# Reshaping a minibinder against the thioesterase THEM4

Our target is the acyl-coenzyme A thioesterase THEM4 from Chloroflexota, or possibly one domain of it. The site is a largely uncharged patch of strands, bordered by loops that carry arginines, a proline and a histidine.

Here is the target: MRKQPNSRMCFVCGMENPAGLKLSFFESSPGEAQAQWIAPDHFQGYPGVVHGGIVASLLDEVAGRAVMGGEQPRFMVTATLEVKYRKPVPVGVDLHLSGRVITDRGRLAQVHSQLTLSDGSVAAEADVLLARSPHSESDLSEADRLGWRVYPDVRSDD

And here is our starting binder, a helical protein of 66 residues: DEEKREYGRQLKDVARLYATMTTSEEALELLDRAIEILDESTSKEALDEVFRILDDAEAAIDAERQ

This is the structural model for those sequences.
Amino acid sequence: MRKQPNSRMCFVCGMENPAGLKLSFFESSPGEAQAQWIAPDHFQGYPGVVHGGIVASLLDEVAGRAVMGGEQPRFMVTATLEVKYRKPVPVGVDLHLSGRVITDRGRLAQVHSQLTLSDGSVAAEADVLLARSPHSESDLSEADRLGWRVYPDVRSDD
Amino acid sequence: DEEKREYGRQLKDVARLYATMTTSEEALELLDRAIEILDESTSKEALDEVFRILDDAEAAIDAERQ
């Protein structure tokens, strides 16, 4: 699997966001993306359970990552996010995120995303409609604004 | 058909999203027009027209940001 770049300050993937979740994403095949995460306690809603808004942010982000295949960055904006919550998502355990493109029409794309527990069951899933960003004609310019780069897996400044 | 109606609904959602991202009168007028067309028809001709309108709206939004 190929590791995708992170942004600097995104809530989900921003590696320099002190309040962020700091996930990294991997392209498993064209139109598919994955991530793994263990939720710290301070992201709980009800005791021991990840807040539904955090779950939604994960499902949203992995959907956007699924459309980022290919040689150049492609940044889309979420138009709709329809989340179905199936089971509580515990803090402190291994979580698996996946996104798969259903249709891609260039200007917009449909993605299905899932959060899966270690027993293989789906705890939450979403249908996501993504739209081409209207803010810039160049994805390279947007990449610069985001600080889009691959972060090393090992911290060097111990 | 069903596919065109679904695409039309999706384009309306995109237009509504874009409307939250701008204060440009030009962009907002174009986005309103796109939604209005899609409320009336999702024929090939309507979808093609909306496609062009959205290009113009994107350009107006991008120019505002610059």
């Amino acid at each position: 699997m190929r590791k995708q770049p992170n942004s600097r300050m995104c809530f989900v993937c921003g590696m320099e966001n002190p309040a962020g979740l700091k996930l990294s994403f991997f392209e498993s095949s064209p139109g598919e993306a994955q991530a793994q995460w263990i939720a710290p306690d301070h992201f709980q809603g009800y005791p021991g359970v990840v807040h539904g808004g955090i779950v939604a942010s994960l499902l949203d982000e992995v959907a956007g990552r699924a459309v980022m295949g290919g040689e150049q960055p492609r940044f889309m904006v979420t138009a709709t996010l329809e989340v179905k919550y199936r089971k509580p998502v515990p803090v402190g355990v291994d979580l698996h995120l996946s996104g798969r493109v259903i249709t891609d029409r260039g200007r917009l794309a449909q993605v299905h995303s899932q959060l899966t527990l270690s027993d293989g069951s789906v705890a939450a899933e979403a249908d996501v409609l993504l739209a081409r960003s209207p803010h810039s004609e160049s994805d390279l310019s947007e990449a610069d604004r985001l600080g889009w780069r691959v972060y090393p897996d090992v911290r060097s400044d111990d | 058909d069903e596919e065109k109606r679904e695409y039309g609904r999706q384009l309306k959602d995109v237009a509504r999203l874009y409307a939250t991202m701008t204060t440009s009168e030009e962009a907002l007028e174009l986005l309103d027009r796109a939604i209005e067309i899609l409320d009336e028809s999702t024929s090939k001709e309507a979808l093609d027209e909306v496609f062009r309108i959205l290009d113009d709206a994107e350009a107006a939004i991008d120019a505002e940001r610059q």

Everything we follow, structures and binding outcomes alike, comes from computation rather than measurement.

The binder's first helix lies across the strands. Its Y7, Q10, L11 and V14 gather around target L108, while its L17 covers target V77 and A79, and its Y18 hydrogen-bonds to the backbone of target R132. The third helix faces the loops, where binder D55 and E58 form salt bridges with target R107 and R132. This design is our first running best, and each variant is built on, and compared with, the running best of the moment.

## R65T

We begin with R65T, near the end of the third helix, and predicted affinity is about the same. Threonine still touches target H135 and removes a positive charge from the neighborhood of target R145. That relief brings no evident benefit, so we keep the starting design.

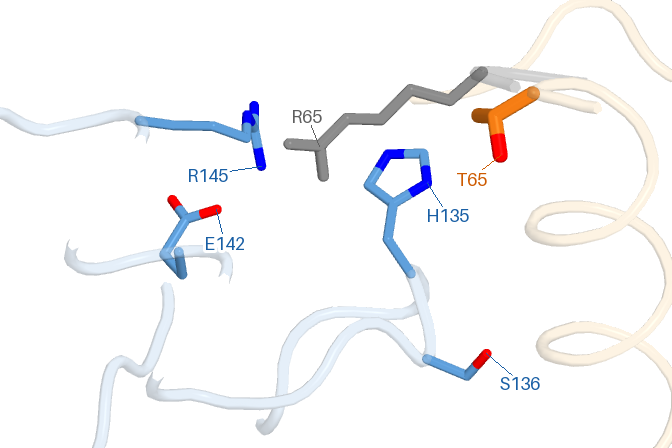
R65T near target H135 and R145, with the old side chain in gray, the new one in orange and target residues in blue. Each close-up shows one of several predicted models, with close polar atoms joined by dashes; a bond that most other predictions lack is treated as absent in the text.

## M21H

With M21H, in the first helix, predicted affinity is lower. Both side chains rest against target P134, so the contacts alone don't explain the drop. Perhaps the more polar histidine is a poorer partner for proline's hydrocarbon ring. Methionine stays.

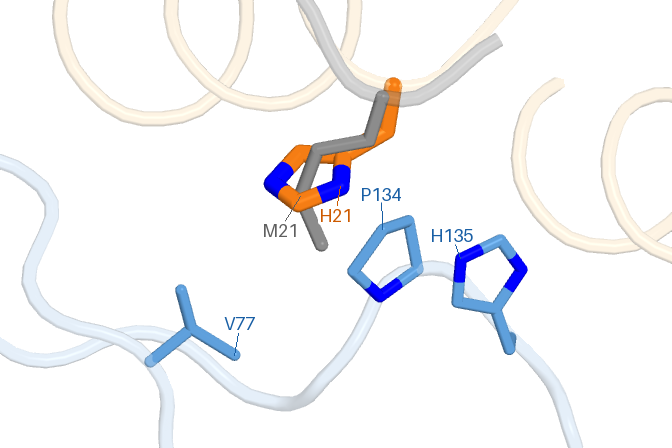
M21H beside target V77, P134 and H135.

## L54F and R65Y

Next we pair L54F with R65Y, both in the third helix, and predicted affinity is higher. Each keeps its partner: binder F54 lies against target R107, and binder Y65 against target H135. Aromatic rings may suit those flat groups, but we can't assign the gain to either replacement. The pair enters the running best.

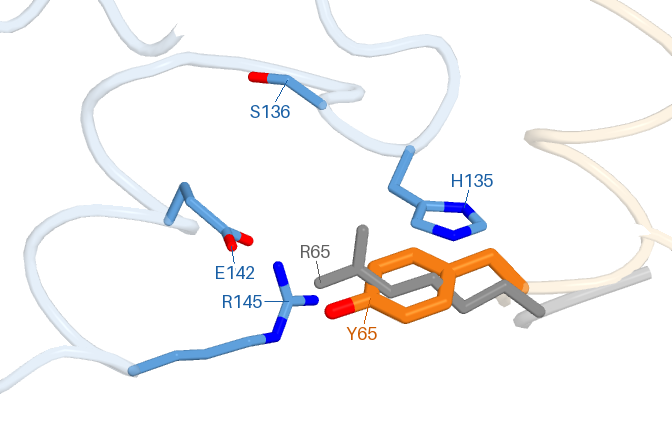
R65Y with target H135, S136, E142 and R145.

## K44E and Y65E

K44E and Y65E, at opposite ends of the third helix, leave predicted affinity essentially unchanged. Binder position 44 has no lasting contact with the target either way. At 65, glutamate stays against target H135 and adds a hydrogen bond, which may make up for the lost ring. Neither replacement is kept.

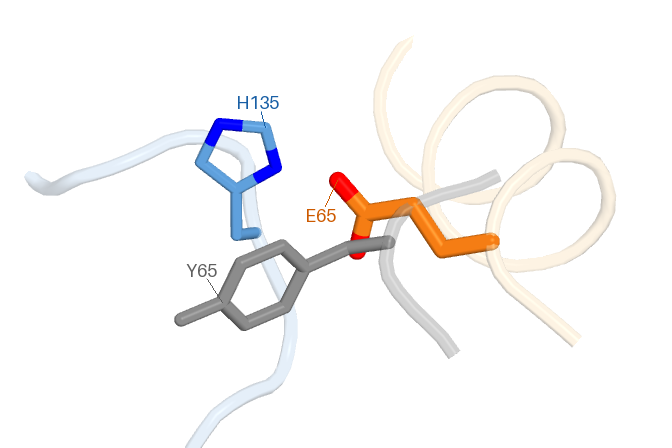
Y65E next to target H135, with the old binder laid onto the new pose.

## D13F and L17I

In the first helix, D13F with L17I makes predicted affinity much lower. Before, binder D13 sits on target T80, and binder L17 on target V77 and A79. Afterward, the binder can't be placed reliably, so we have no new contacts to read. A bulky ring or a differently branched side chain might fit the strands poorly. We drop both.

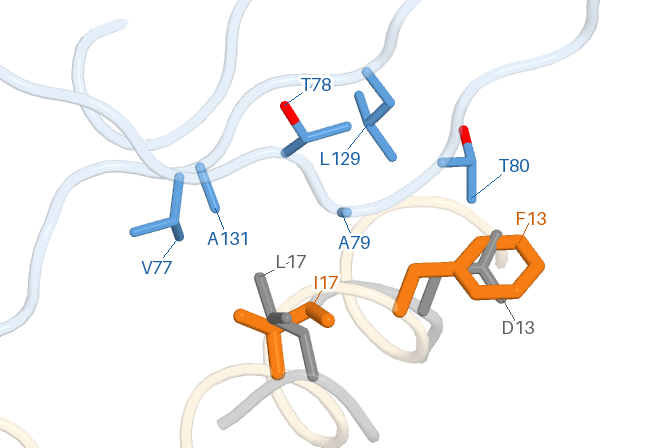
D13F and L17I with target strand residues including V77, A79 and T80.

## D55Y and E58Q

Now take D55Y and E58Q, in the middle of the third helix: predicted affinity is far lower. The salt bridges from these positions to target R107 and R132 disappear. The tyrosine finds no stable partner, and the glutamine lies along target P134, H135 and S136. Neutral contacts apparently can't substitute for charge pairing here, and the acids stay.

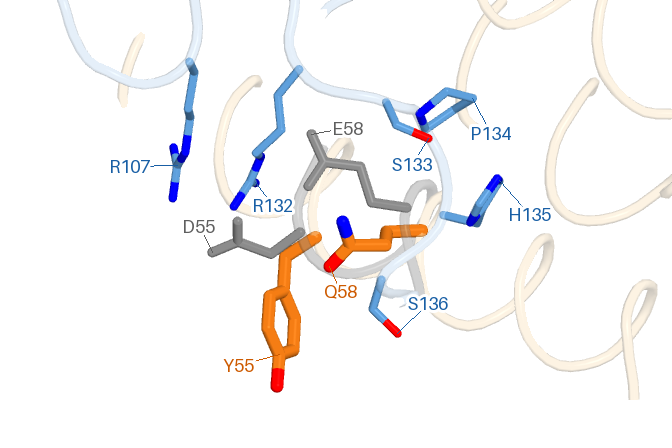
D55Y and E58Q with target R107, R132 and the stretch from S133 to S136.

## D62E

Lengthening a third-helix acid with D62E makes little difference to predicted affinity. Glutamate reaches target H135 but, like aspartate, sits near the negative charge of target E137. Elsewhere, binder D55 loses its salt bridge to target R132, so gains and losses may cancel. The running best stands.

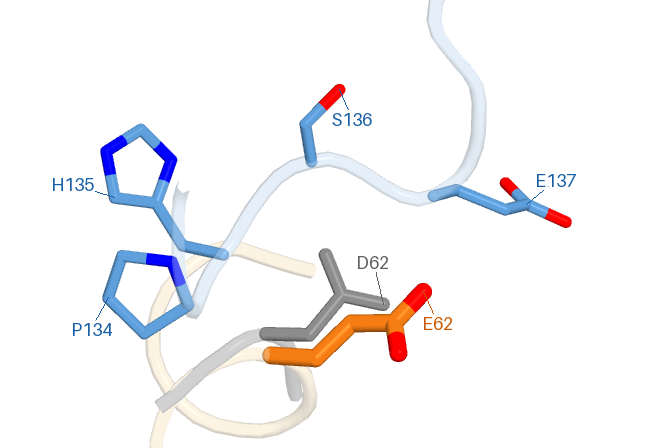
D62E along target P134, H135, S136 and E137.

## F51N

Predicted affinity is higher with F51N, earlier in the third helix. Phenylalanine leans on target R107, whereas asparagine hydrogen-bonds to it, plausibly a better match for arginine's hydrogen-bond donors. Binder Q10 and V14 also settle against target L108, although binder D55 lets go of target R132. We carry N51 forward.

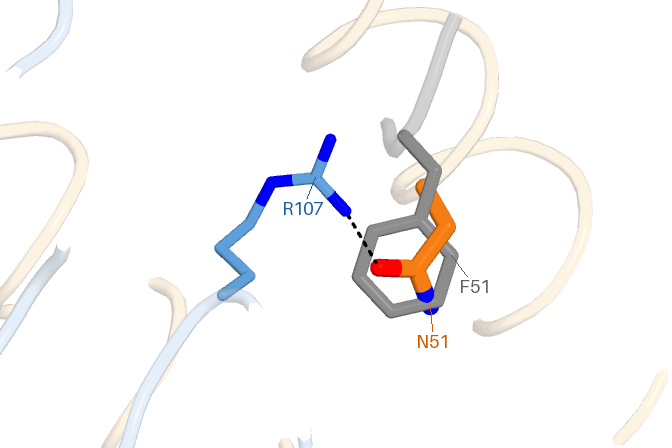
F51N beside target R107.

## D55Q and E58M

The variant with D55Q and E58M has much lower predicted affinity. The glutamine only grazes target R107, and the methionine lies against target R132 and P134. Neither can form the salt bridges the acids make, which again suggests that these arginines need a negative partner. We retain D55 and E58.

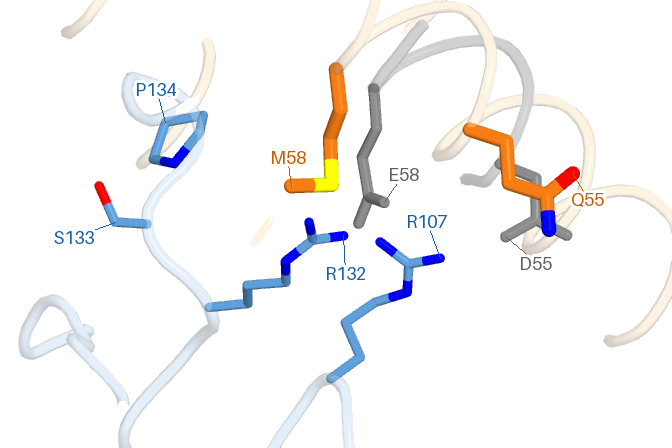
D55Q and E58M facing target R107, R132, S133 and P134.

## D62E in the presence of N51

D62E comes up again, now on the binder carrying N51, and predicted affinity is higher. Here aspartate only brushes target P134, H135 and S136, while glutamate makes firmer contact with H135. The extra reach may be what helps, and E62 joins the running best. Notice that one replacement can fare differently as the rest of the binder changes.

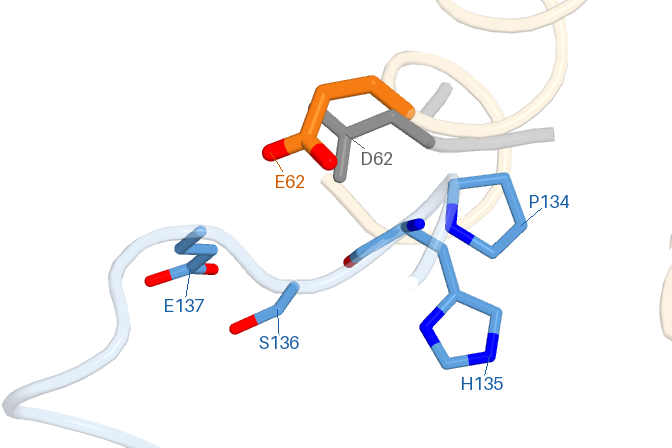
D62E beside the target loop from P134 to E137.

## L17V, M21Y and I35E

Together, L17V, M21Y and I35E give higher predicted affinity. In the first helix, the smaller V17 keeps target A79 but gives up target V77. Binder Y21 covers that valine, along with target P134 and H135, where methionine touches only the proline. Binder position 35, in the second helix, has no sustained target contact before or after.

This looks like a trade of space between neighbors, and binder D55 also regains its salt bridge to target R132. We can't single out one replacement, and all three go forward.

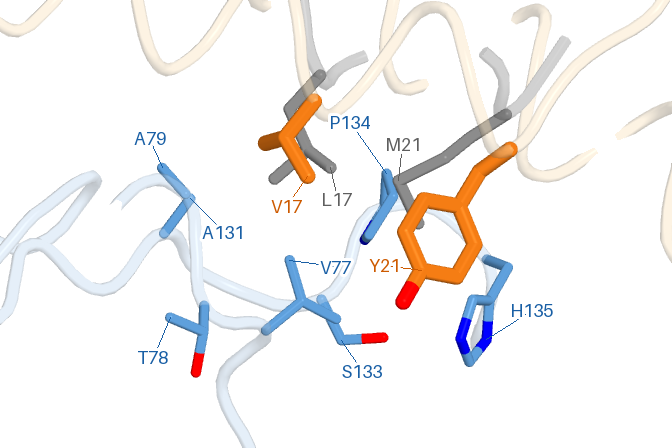
L17V and M21Y with target residues including V77, A79, P134 and H135.

## E62G

Removing a side chain with E62G leaves predicted affinity roughly level. The glutamate touches target S136 and E137 and hydrogen-bonds to the latter's backbone, while glycine scarcely reaches target P134. Losing those contacts may be offset by ending the repulsion with target E137. The running best keeps E62.

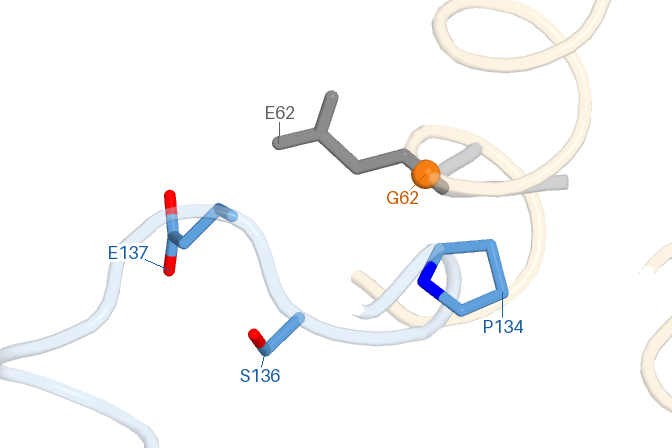
E62G near target P134, S136 and E137.

## Y21G

For Y21G, in the first helix, predicted affinity comes out lower. Glycine keeps none of tyrosine's contacts with target V77, P134 and H135, and binder I61 and E62 lose some of their hold on the same loop. Together with the histidine result, this suggests that position 21 needs a sizable nonpolar surface. Tyrosine remains.

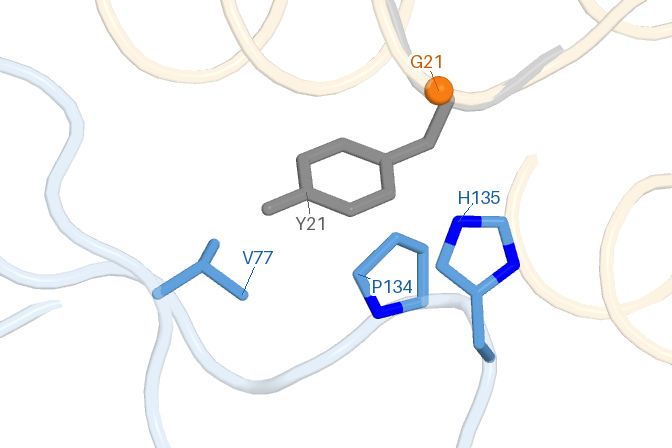
Y21G opposite target V77, P134 and H135.

## D13F

On its own, D13F lowers predicted affinity. Aspartate touches target T80 and L129, but phenylalanine, despite its size, touches only T80. The ring seems a poor fit over these strands and may have contributed to the earlier drop alongside L17I, though that was a different background. We stay with D13.

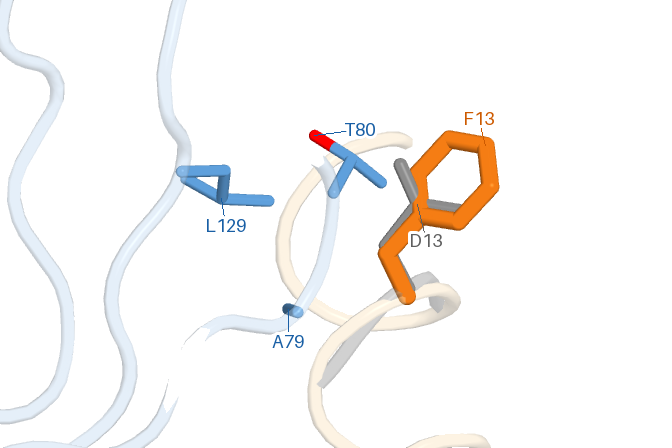
D13F over target A79, T80 and L129.

## Q10V and E58Q

Combine Q10V in the first helix with E58Q in the third, and predicted affinity is far lower. Valine keeps target L129 but loses target L108 and Q110. Binder Q58 offers target R107 a hydrogen bond in place of the salt bridges to R107 and R132, and binder D55 loses target R132 too. Either replacement could be responsible, and neither is kept.

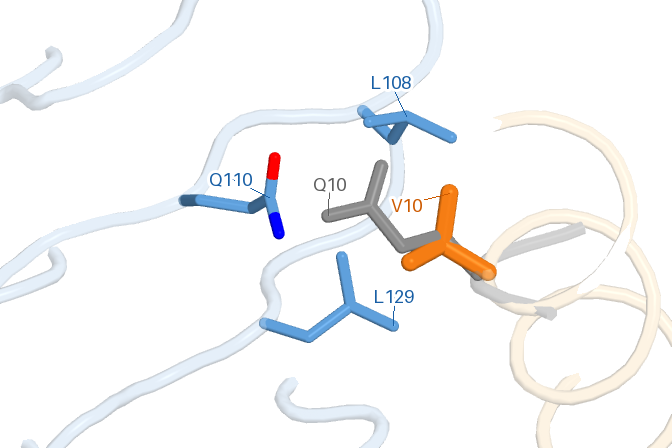
Q10V with target L108, Q110 and L129.

## F54L

F54L restores the starting leucine, with no appreciable change in predicted affinity. Either side chain rests on target R107, so an aromatic ring seems unnecessary at binder position 54, at least in this background. The running best retains phenylalanine.

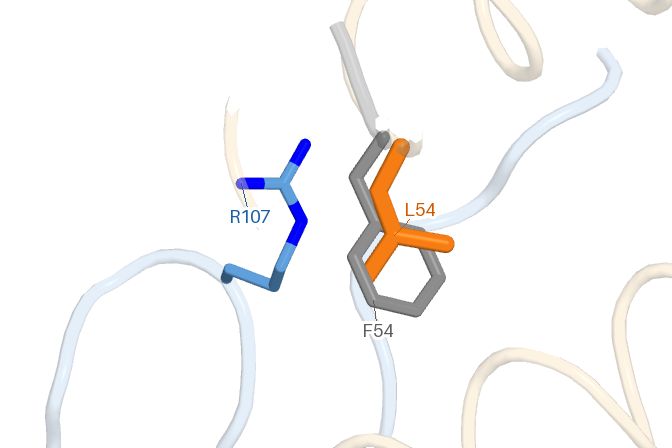
F54L alongside target R107.

## Q10Y

With Q10Y, predicted affinity is much lower. Glutamine sits among target L108, Q110 and L129. Tyrosine keeps L108 but leaves the other two, and hydrogen-bonds instead to the backbone of target R105, R107 and L108. Binder D55 also loses its salt bridge to target R132. The large ring may shift the binder's fit, at a cost the new hydrogen bonds don't repay. Glutamine stays.

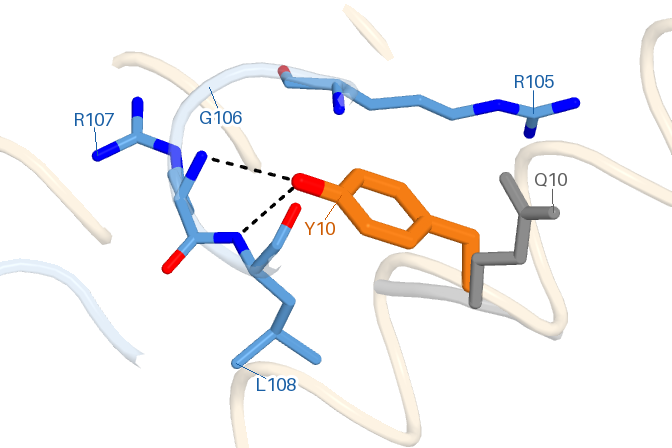
Q10Y near target R105 through L108, with the old binder laid onto the new pose.

## D13E

D13E leaves predicted affinity about where it was. The longer acid keeps contact with target T80 and L129. Binder Q10 loses touch with target Q110, hydrogen bond included, which suggests that this bond is not the main reason glutamine suits position 10. The running best is unchanged.

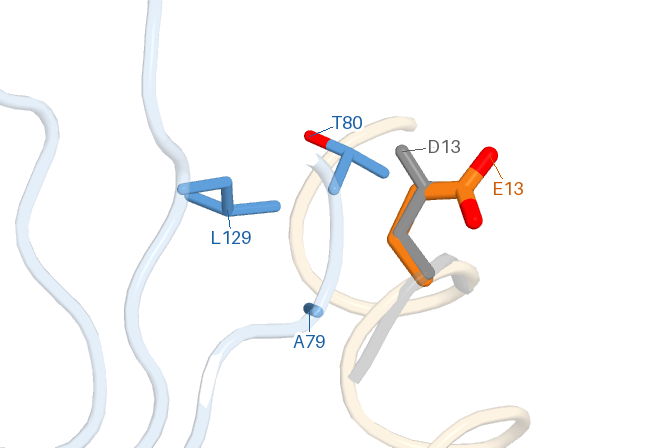
D13E over target A79, T80 and L129.

## The resulting design

The overall best is the variant from the L17V, M21Y and I35E step, which also carries F51N, L54F, D62E and R65Y. Its predicted affinity is far higher than the starting design's, and its interface is modelled with confidence.

Here is its sequence: DEEKREYGRQLKDVARVYATYTTSEEALELLDRAEEILDESTSKEALDEVNRIFDDAEAAIEAEYQ

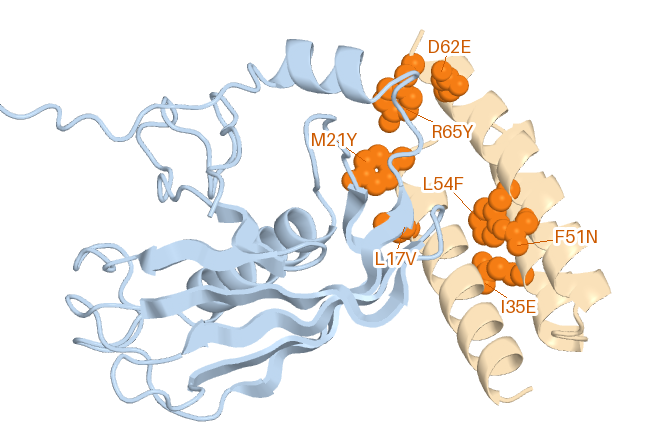
The whole final complex, with the target in pale blue, the binder in pale orange and side chains that differ from the start as orange spheres.

## What this target wants from a binder

So what do the predictions favor? First, they favor acids at binder positions 55 and 58, facing target R107 and R132. Every variant that neutralizes E58 has much lower predicted affinity, although each carries another replacement too. Nearby, asparagine is preferred to phenylalanine at binder 51, and either leucine or phenylalanine serves at 54.

Second, they favor a close fit over the strands, with glutamine at binder 10, either acid at 13, and valine at 17 in company with tyrosine at 21, which spans target V77, P134 and H135. Binder Y7, L11, V14, Y18 and I61 also line the interface, but no variant tests them. Binder positions 62 and 65 look more tolerant, with the benefit of E62 depending on context.

Finally, the predictions argue against tyrosine at binder 10, phenylalanine at 13, histidine or glycine at 21, and trading the acidic pair's salt bridges for neutral contacts.